The target is a cupin type-2 domain-containing protein from Euzebya, possibly a single domain of it: MDEHHAHREAPASNLSAALARITEAYSPRTVARVNDYEVRVARLQGAFDWHEHTRTDEFFMCLSGEFVLQVQLDTGLEEIHMGVGDIFVVPKGVKHRPVAKDIAEVLLFEPADTINTGD

The starting binder is a 71-residue minibinder: RRRLRKFSLREALEISGQPDQAEKVMEALRRLMNGDSSSPVDQAEAYAELAKVLLPILKVMEAQAKANREQ

The two are predicted to dock like this:
Amino acid sequence: MDEHHAHREAPASNLSAALARITEAYSPRTVARVNDYEVRVARLQGAFDWHEHTRTDEFFMCLSGEFVLQVQLDTGLEEIHMGVGDIFVVPKGVKHRPVAKDIAEVLLFEPADTINTGD
Amino acid sequence: RRRLRKFSLREALEISGQPDQAEKVMEALRRLMNGDSSSPVDQAEAYAELAKVLLPILKVMEAQAKANREQ
Repeated sequence: MDEHHAHREAPASNLSAALARITEAYSPRTVARVNDYEVRVARLQGAFDWHEHTRTDEFFMCLSGEFVLQVQLDTGLEEIHMGVGDIFVVPKGVKHRPVAKDIAEVLLFEPADTINTGD
Repeated sequence: RRRLRKFSLREALEISGQPDQAEKVMEALRRLMNGDSSSPVDQAEAYAELAKVLLPILKVMEAQAKANREQ
């Protein structure tokens, strides 16, 4: 059994502690909830699998390092270069994957009931 | 049909009607990223402050995505 979805332990009290506890790339951790949304952080290293969320948009903000967000559109593959402070929203139903040559850290902001199994 | 684009934090704040929030948001991020002995209340306030700006940004970007699809 893989722990790909966020594991909801009582979160650490800050982003740096949460990021330091992430020993695996691609394992987002929830650091806060606001209404029906969650703030999650993840460590990016290498290329992730292509994926999409059919019911929710996916918000990315680069916290450290840099990465490229590859996005498949009807007009072809687009590459969005993300540096610290950059924001990009992947619309629902759009296939994408982040690619980091070194290590990058990202903030995700998405609905708490984003269903990994229901889309 | 339109291309998706990225926004800097400043641009995102401008398009969501929050052009004067940049310093406050960057301060909240610094508090969260520096990872220290801040109280849970201080950290909750920083998360709440960040979320206040992120939610309107997301809503504007969702509306733009819907408009692009309909063209």

The site on the target is largely a hydrophobic surface of β-strands, including Val31, Val34, Tyr37, Phe59, Met61, Ile87, Val89 and Phe109, flanked by the segment from Ser13 to Ser16. The binder meets it with an N-terminal loop and three helices. All structures and outcomes here are computed, and none has been checked by experiment.

Each mutant is built from, and compared with, the best design so far, called the incumbent. Mutated residues are always the binder's, and the residues they contact are the target's.

## Mutant 1: positions 4, 8 and 32

This mutant combines p.Leu4Val, p.Ser8Arg and p.Leu32Asn. In the N-terminal loop, Leu4 rests on Phe88 and Pro91, while Ser8 grazes Gly85 and Asp86. Leu32, in helix 2, packs against Leu15 and forms backbone hydrogen bonds with Leu15 and Ser16.

Think of this set as a predicted downgrade to binding. Val4 keeps its partners and adds Leu73, and Arg8 remains peripheral, but Asn32 loses all steady contact. Placing a polar amide beside the target's Leu15 is the likeliest cost.

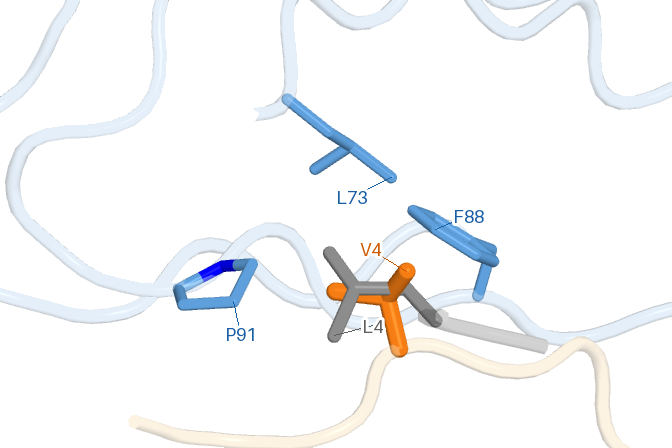
The p.Leu4Val mutation, with the old side chain in gray, the new one in orange, and target Leu73, Phe88 and Pro91 in blue. In every panel, a dashed line is a polar contact in that particular model; the text counts only contacts that most of the models share.

## Mutant 2: positions 8, 47 and 59

The mutations are p.Ser8Asn, p.Tyr47Trp and p.Lys59Ile. Ser8 lies at the margin. In helix 3, Tyr47 packs on Leu15, Val31 and Ala32, and Lys59 hydrogen-bonds to Tyr37.

In the model, these changes seem to do little. Asn8 stays marginal and Ile59 loses the hydrogen bond. Trp47 keeps Val31 but otherwise moves to Val39, Val41 and Leu107, so new hydrophobic packing may offset what is lost.

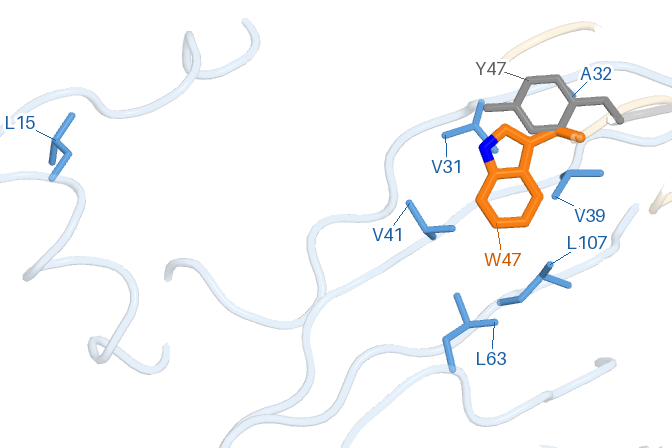
The p.Tyr47Trp mutation among target Leu15, Val31, Ala32, Val39, Val41 and Leu107.

## Mutant 3: position 36

The single mutation p.Asp36Pro falls in the loop after helix 2, where Asp36 has no stable contact with the target.

Predicted binding strength is higher than for the incumbent, which this mutant replaces. Pro36 only brushes Asn14, but binder Leu32 gains a backbone hydrogen bond to Asn14, and binder Tyr47 reaches Ala12. Proline restricts the backbone and may help position these nearby residues.

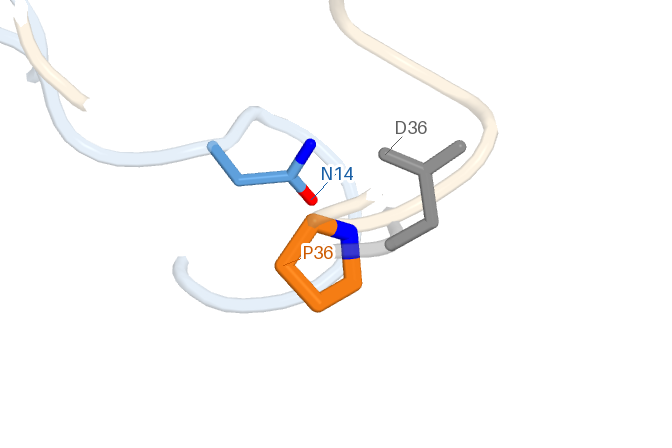
The p.Asp36Pro mutation beside target Asn14.

## Mutant 4: positions 44, 54 and 57

Helix 3 receives p.Ala44Leu, p.Leu54Tyr and p.Ile57Phe. Leu54 packs on Phe59 and Phe109, while Ala44 and Ile57 lightly touch Ala12 and Phe59, respectively.

The predicted consequence is greatly weakened binding. Leu44 makes no lasting contact. Tyr54 leaves Phe59 for Val34 and a hydrogen bond to Asn35, and Phe57 covers Phe59, Met61 and Phe109. The binder shifts, losing contacts with target Asn14, Ile87 and Phe88. The added bulk probably cannot fit without displacing it.

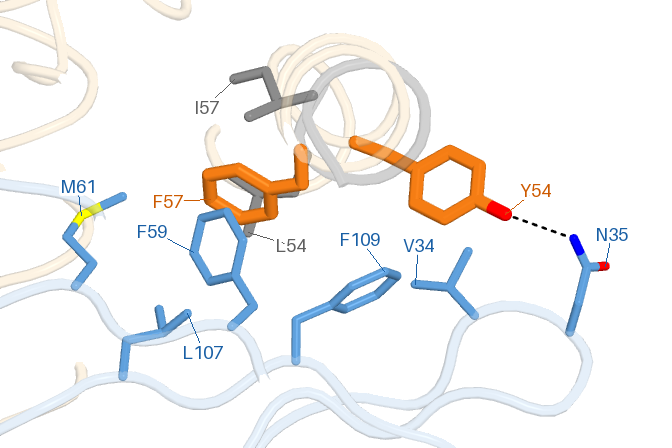
The p.Leu54Tyr and p.Ile57Phe mutations near target Val34, Asn35, Phe59, Met61 and Phe109.

## Mutant 5: positions 9, 35 and 69

Here p.Leu9Tyr joins p.Gly35Ala and p.Arg69Glu. Leu9, in helix 1, packs on Ile87 and forms a backbone hydrogen bond with Gly85. The backbone of Gly35 bonds to Asn14, and Arg69 lies against Pro91 and Val94.

When introduced into this binder, the trio is predicted to impair binding. Both backbone bonds survive, but Tyr9 no longer packs on Ile87 and Glu69 comes away from the target. Either loss could account for the decline.

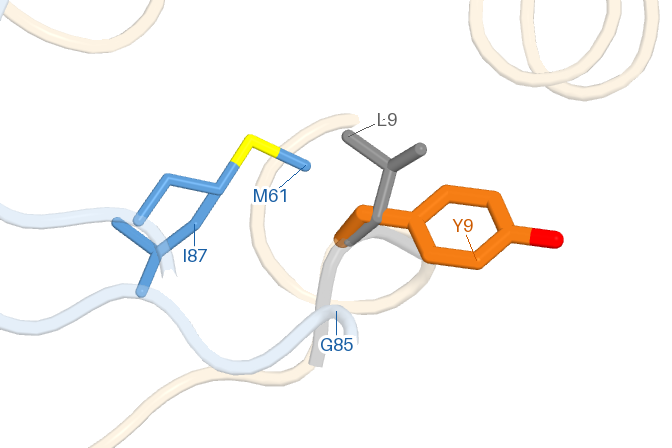
The p.Leu9Tyr mutation near target Met61, Gly85 and Ile87.

## Mutant 6: positions 9, 47 and 65

This mutant carries p.Leu9Glu, p.Tyr47Phe and p.Ala65Val. Leu9 rests on Ile87, and Ala65 on Pro91. Tyr47 nestles among Ala12, Ser13, Leu15, Val31, Ala32 and Val39, hydrogen-bonding to the Ser13 backbone.

Compared with the incumbent, these mutations produce far looser predicted binding. No reliable placement of the binder emerges, so there are no new contacts to read. A charge beside the target's Ile87 and the loss of the tyrosine hydroxyl are both plausible causes.

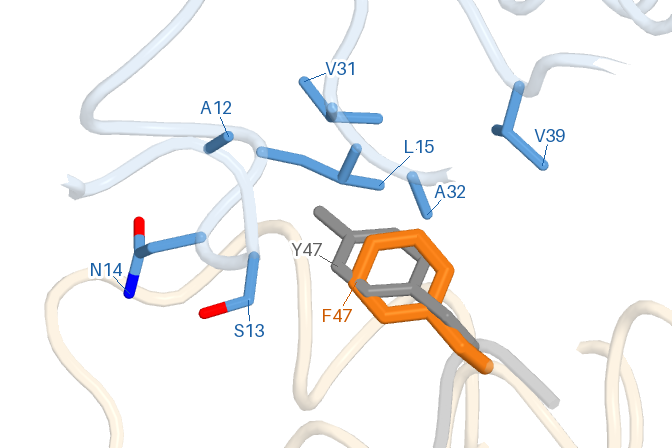
The p.Tyr47Phe mutation with target Ser13, Leu15, Val31, Ala32 and Val39.

## Mutant 7: positions 55, 58 and 61

The mutations p.Leu55Ile, p.Leu58Met and p.Met61Phe run along one face of helix 3. Leu55 packs on Tyr37 and Phe109; Leu58 on those two, Phe59 and Val89; and binder Met61 on Ile87, Phe88 and Val89.

Think of this set as a predicted upgrade to binding, and all three are carried forward. Ile55 keeps both partners, Met58 trades Val89 for Asp57, and Phe61 holds only Val89. Binder Glu62 no longer presses on the like-charged Asp57, although binder Arg69 now approaches Lys92. Better hydrophobic fit is possible, but the contacts do not clearly explain the gain.

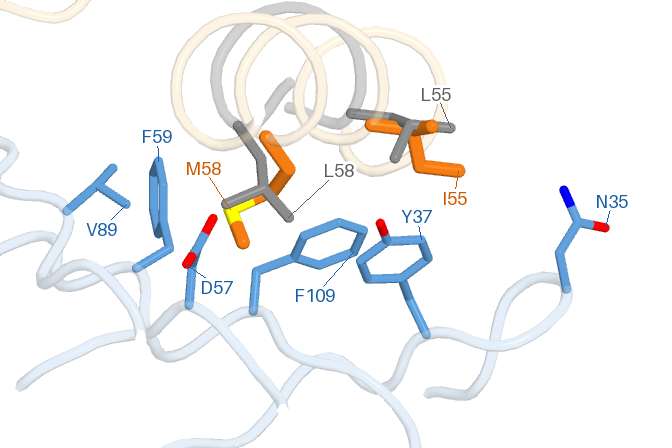
The p.Leu58Met and p.Leu55Ile mutations against target Tyr37, Asp57, Phe59, Val89 and Phe109.

## Mutant 8: positions 9, 40 and 55

This mutant combines p.Leu9Lys, p.Pro40Ile and p.Ile55Val. Leu9 contacts Ile87, Pro40 has no steady partner, and Ile55 contacts Tyr37 and Phe109.

The changes seem to hurt predicted binding badly, and the binder cannot be placed with confidence. As in mutant 6, a charge at position 9 would face a hydrophobic patch, though neither mutant isolates that effect.

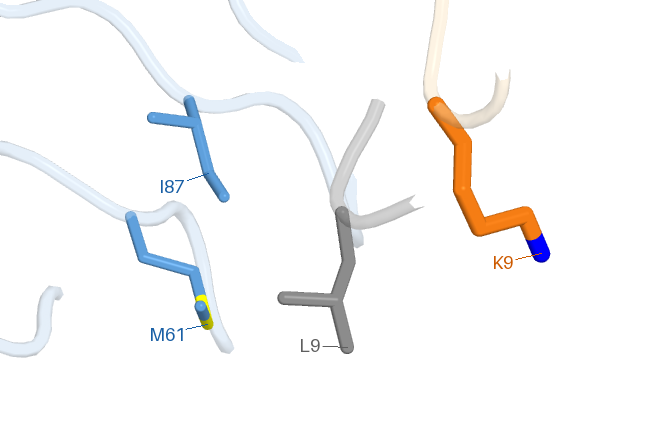
The p.Leu9Lys mutation, overlaid on the incumbent's pose, near target Met61 and Ile87.

## Mutant 9: positions 9, 36 and 51

The mutations are p.Leu9Phe, p.Pro36Asp and p.Ala51Gly. Leu9 sits on Ile87, Pro36 skims Asn14, and Ala51 packs on Val34 and Phe109.

Predicted binding strength is about level with the incumbent's. Phe9 keeps Ile87 and adds the target's Met61, whereas Gly51 just grazes Val34. Asp36 still skims Asn14, but binder Gly35 loses its bond to that residue. Extra nonpolar packing may be balancing a looser loop.

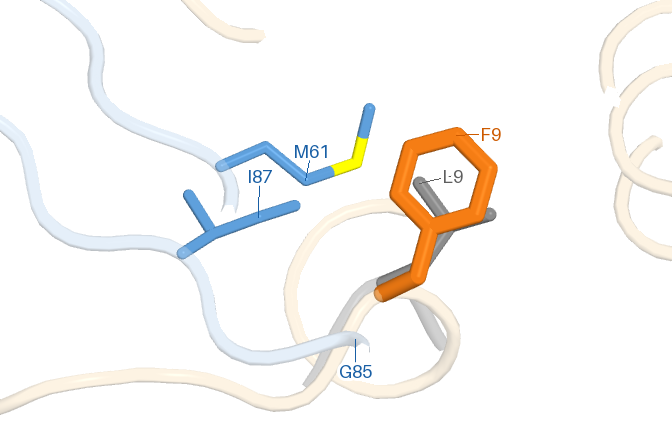
The p.Leu9Phe mutation near target Met61, Gly85 and Ile87.

## Mutant 10: position 54

The mutation p.Leu54Ile changes the branching of a helix 3 side chain that lies against Phe59 and Phe109.

The predicted consequence is preserved binding, and the incumbent stays. Ile54 meets the same rings, although binder Ile55 slips off Tyr37. Similar size and hydrophobicity appear to suffice here.

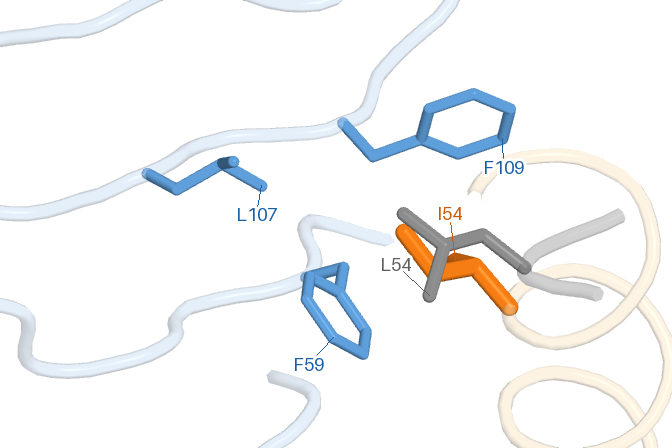
The p.Leu54Ile mutation with target Phe59, Leu107 and Phe109.

## Mutant 11: positions 9, 39 and 51

Here p.Leu9Tyr accompanies p.Ser39Asp and p.Ala51Val. Leu9 packs on Ile87, the loop residue Ser39 has no regular contact, and Ala51 meets Val34 and Phe109.

In this binder, the combination is predicted to impair binding. Tyr9 again gives up Ile87, forming only a backbone bond with Gly85, and Asp39 stays clear of the target. Val51 keeps its partners, but binder Met58 loses Phe109, perhaps because valine props the helix away.

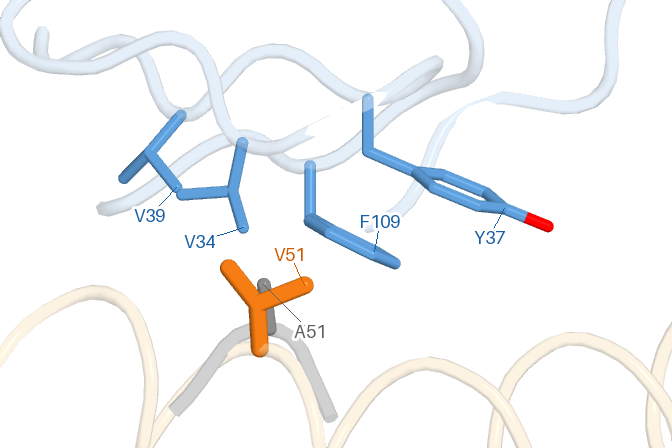
The p.Ala51Val mutation among target Val34, Tyr37, Val39 and Phe109.

## Mutant 12: position 55

The mutation p.Ile55Arg puts a charged side chain where isoleucine packs on Tyr37 and Phe109.

Compared with the incumbent, it produces roughly equivalent predicted binding and is not retained. Arg55 loses Tyr37 but keeps Phe109 and forms a salt bridge with the target's Asp36. Its long stem can presumably pack while its tip reaches a compensating charge.

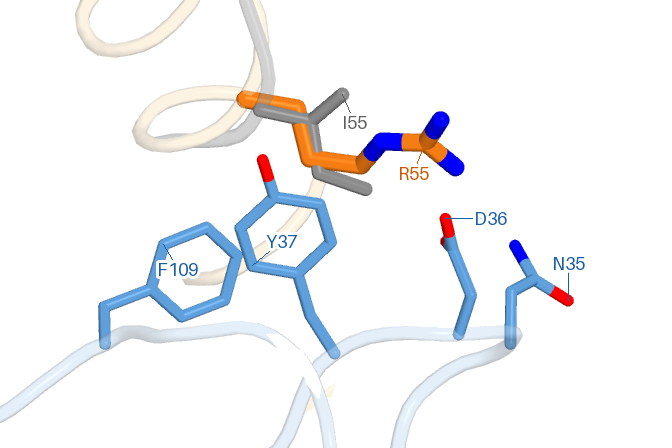
The p.Ile55Arg mutation with target Asn35, Asp36, Tyr37 and Phe109.

## Mutant 13: position 6

The mutation p.Lys6Ile lies in the N-terminal loop. Lys6 packs along Ile80, Met82 and Asp86, hydrogen-bonds to the His81 backbone and forms a salt bridge with Asp86.

Think of it as a downgrade to predicted binding. Ile6 touches all four residues but makes neither polar bond. Packing alone apparently cannot replace what the lysine's amino group provides.

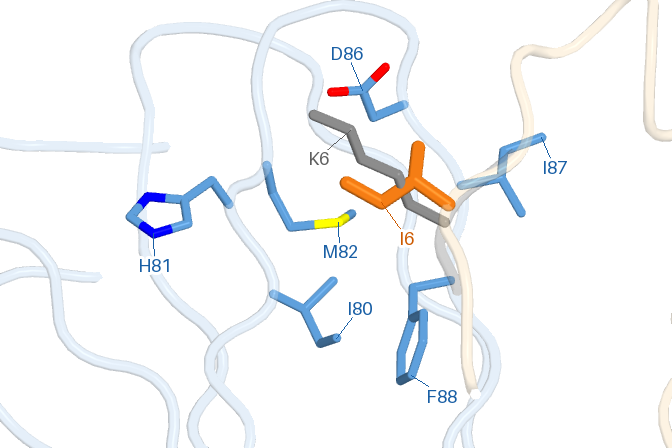
The p.Lys6Ile mutation beside target Ile80, His81, Met82 and Asp86.

## Mutant 14: position 29

The mutation p.Leu29Ala shortens a helix 2 residue that has only glancing contact with Leu15, Met61 and Leu107.

The change seems to hurt predicted binding severely. Ala29 merely grazes Leu63. Binder Leu9 loses Ile87, while binder Leu32 loses its backbone bond to Leu15 and binder Met33 its packing there. Leu29 probably supports these neighbours, which would make it more important than its direct contacts suggest.

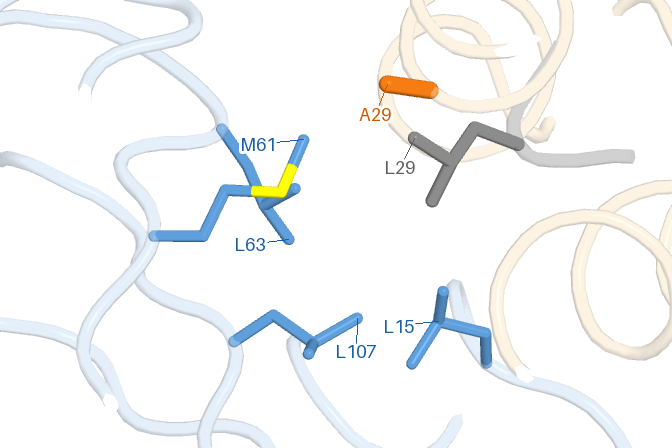
The p.Leu29Ala mutation near target Leu15, Met61, Leu63 and Leu107.

## Mutant 15: position 35

The mutation p.Gly35Leu adds a side chain to a loop residue whose backbone hydrogen-bonds to Asn14.

Predicted binding strength seems level with that of the incumbent, which remains in place. Leu35 keeps the bond and adds no packing. A contact made through the backbone can evidently tolerate a larger side chain here.

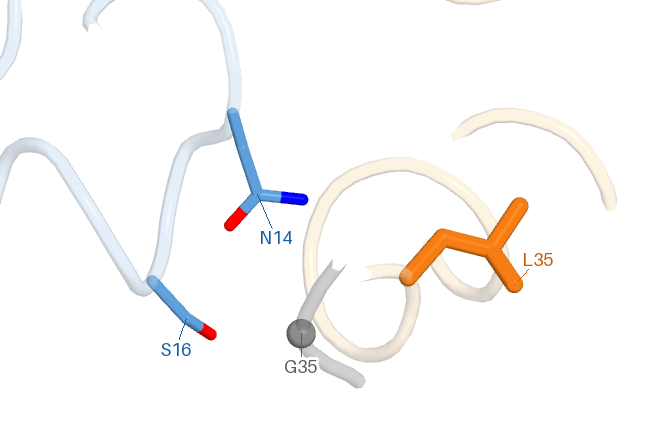
The p.Gly35Leu mutation beside target Asn14 and Ser16.

## Mutant 16: positions 7, 33 and 48

This mutant carries p.Phe7Tyr, p.Met33Leu and p.Ala48Glu. Phe7 pairs with Ile87 backbone to backbone. Met33 packs on Leu15 and bonds through its backbone to Ser16, and Ala48 brushes Val34.

The predicted consequence is strengthened binding, and this becomes the incumbent. All three new residues reproduce the old contacts, which leaves the gain unexplained. Leucine may fit more snugly against the target's Leu15, but no single mutation can be credited.

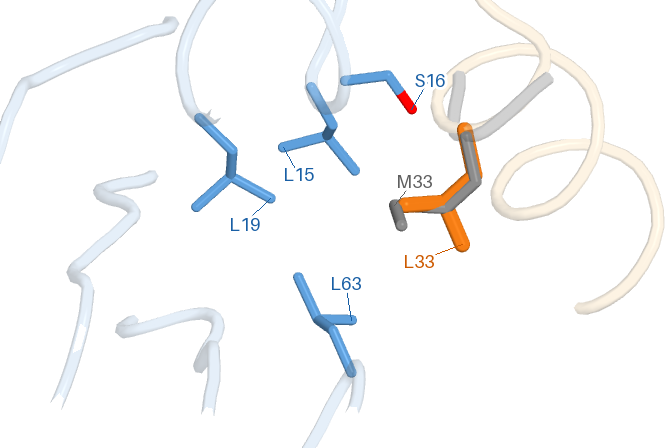
The p.Met33Leu mutation with target Leu15, Ser16, Leu19 and Leu63.

## Mutant 17: positions 4, 44 and 58

The mutations are p.Leu4Val, p.Ala44Trp and p.Met58Gln. Leu4 covers Leu73, Phe88 and Pro91, and Ala44 just reaches Ala12. Met58 packs on Asp57, Phe59, Val89 and Phe109.

When introduced together, they are predicted to impair binding. Val4 loses Pro91, Trp44 finds no partner, and Gln58 touches only Tyr37. Glutamine resembles methionine in length, but its polar end probably suits this hydrophobic surface poorly.

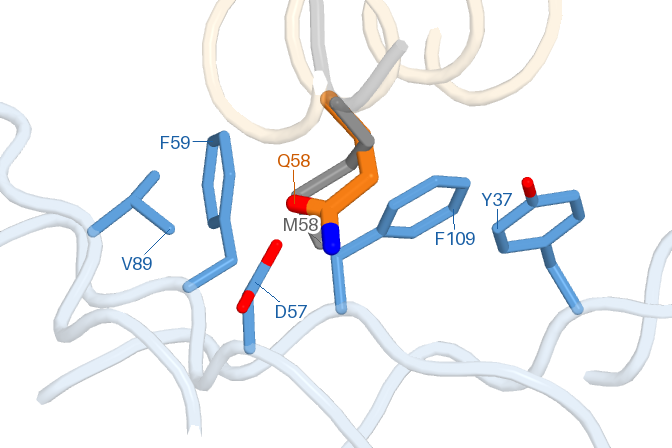
The p.Met58Gln mutation among target Tyr37, Asp57, Phe59, Val89 and Phe109.

## Mutant 18: positions 8, 51 and 52

This mutant combines p.Ser8Thr, p.Ala51Gly and p.Lys52Gln. Ser8 skims Gly85 and Ile87, Ala51 packs on Val34 and Phe109, and Lys52 has no steady contact.

Compared with the incumbent, the set produces tighter predicted binding and is carried forward. Thr8 stays peripheral and Gly51 touches its partners only lightly, but Gln52 packs on Val34 and hydrogen-bonds to Asn35. Binder Ile55 also reaches Asn35, and binder Tyr47 bonds to the Leu15 backbone. Glycine may let the helix settle closer, although it brought no net gain in mutant 9.

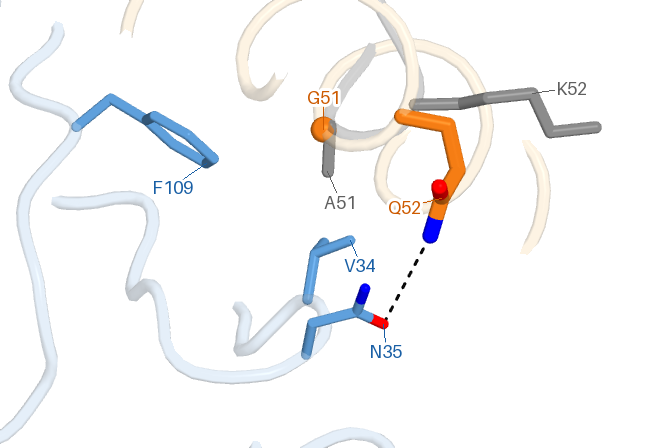
The p.Ala51Gly and p.Lys52Gln mutations near target Val34, Asn35 and Phe109.

## Mutant 19: position 47

The mutation p.Tyr47Lys replaces a residue that packs on Leu15, Val31, Ala32 and Val39 and hydrogen-bonds to the backbones of Ser13 and Leu15.

Think of it as a major downgrade to predicted binding. Lys47 retains only Ala32, and binder Leu32, Gln43 and Gln52 lose hydrogen bonds to the target. A flexible, charged chain seems unable to fill this pocket as an aromatic ring does.

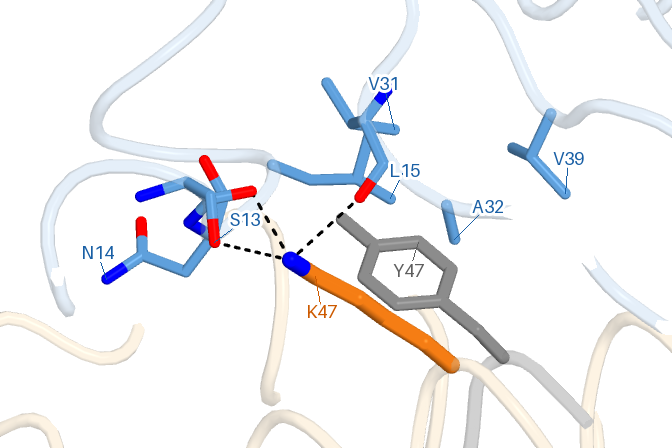
The p.Tyr47Lys mutation among target Ser13, Leu15, Val31, Ala32 and Val39.

## The resulting design

The best design overall is mutant 18, which also inherits the mutations of mutants 3, 7 and 16: RRRLRKYTLREALEISGQPDQAEKVMEALRRLLNGPSSSPVDQAEAYEELGQVLIPIMKVFEAQAKANREQ

Its interface is modelled with confidence, and its predicted binding is far better than that of the starting binder.

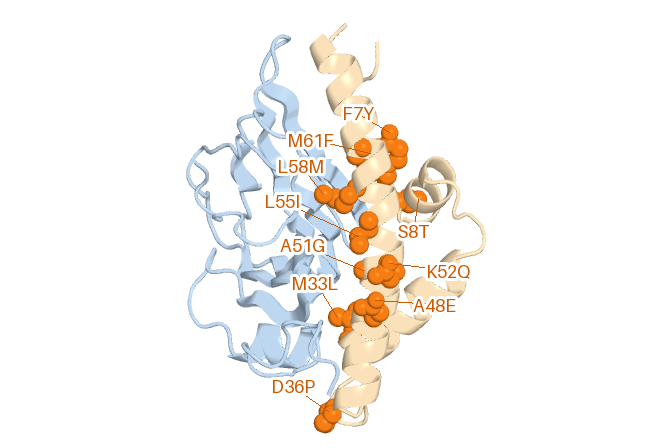
The final complex, with the target in pale blue, the binder in pale orange and the side chains that differ from the start as orange spheres.

The predictions favor a binder anchored by helix 3. Position 47 needs an aromatic ring in the pocket around the target's Val31 and Val39, with tyrosine also bonding to the nearby backbone; lysine is a poor substitute. Leucine or isoleucine at 54 and methionine at 58 suit the target's Phe59 and Phe109, while position 55 accepts isoleucine or arginine. A small residue at 51 and glutamine at 52 fit beside the target's Val34 and Asn35.

Outside that helix, the predictions favor lysine at 6 for the target's Asp86, and leucine or phenylalanine at 9 for its Ile87. They also favor keeping Leu29, nonpolar residues at 32 and 33 against the target's Leu15, and proline at 36. The clearest things to avoid are shortening Leu29 and removing the charge at 6 or the ring at 47. Less certain, because they appear only in combinations, are the penalties for tyrosine or a charge at 9, polar amides at 32 or 58, and bulky rings at 54 and 57 together.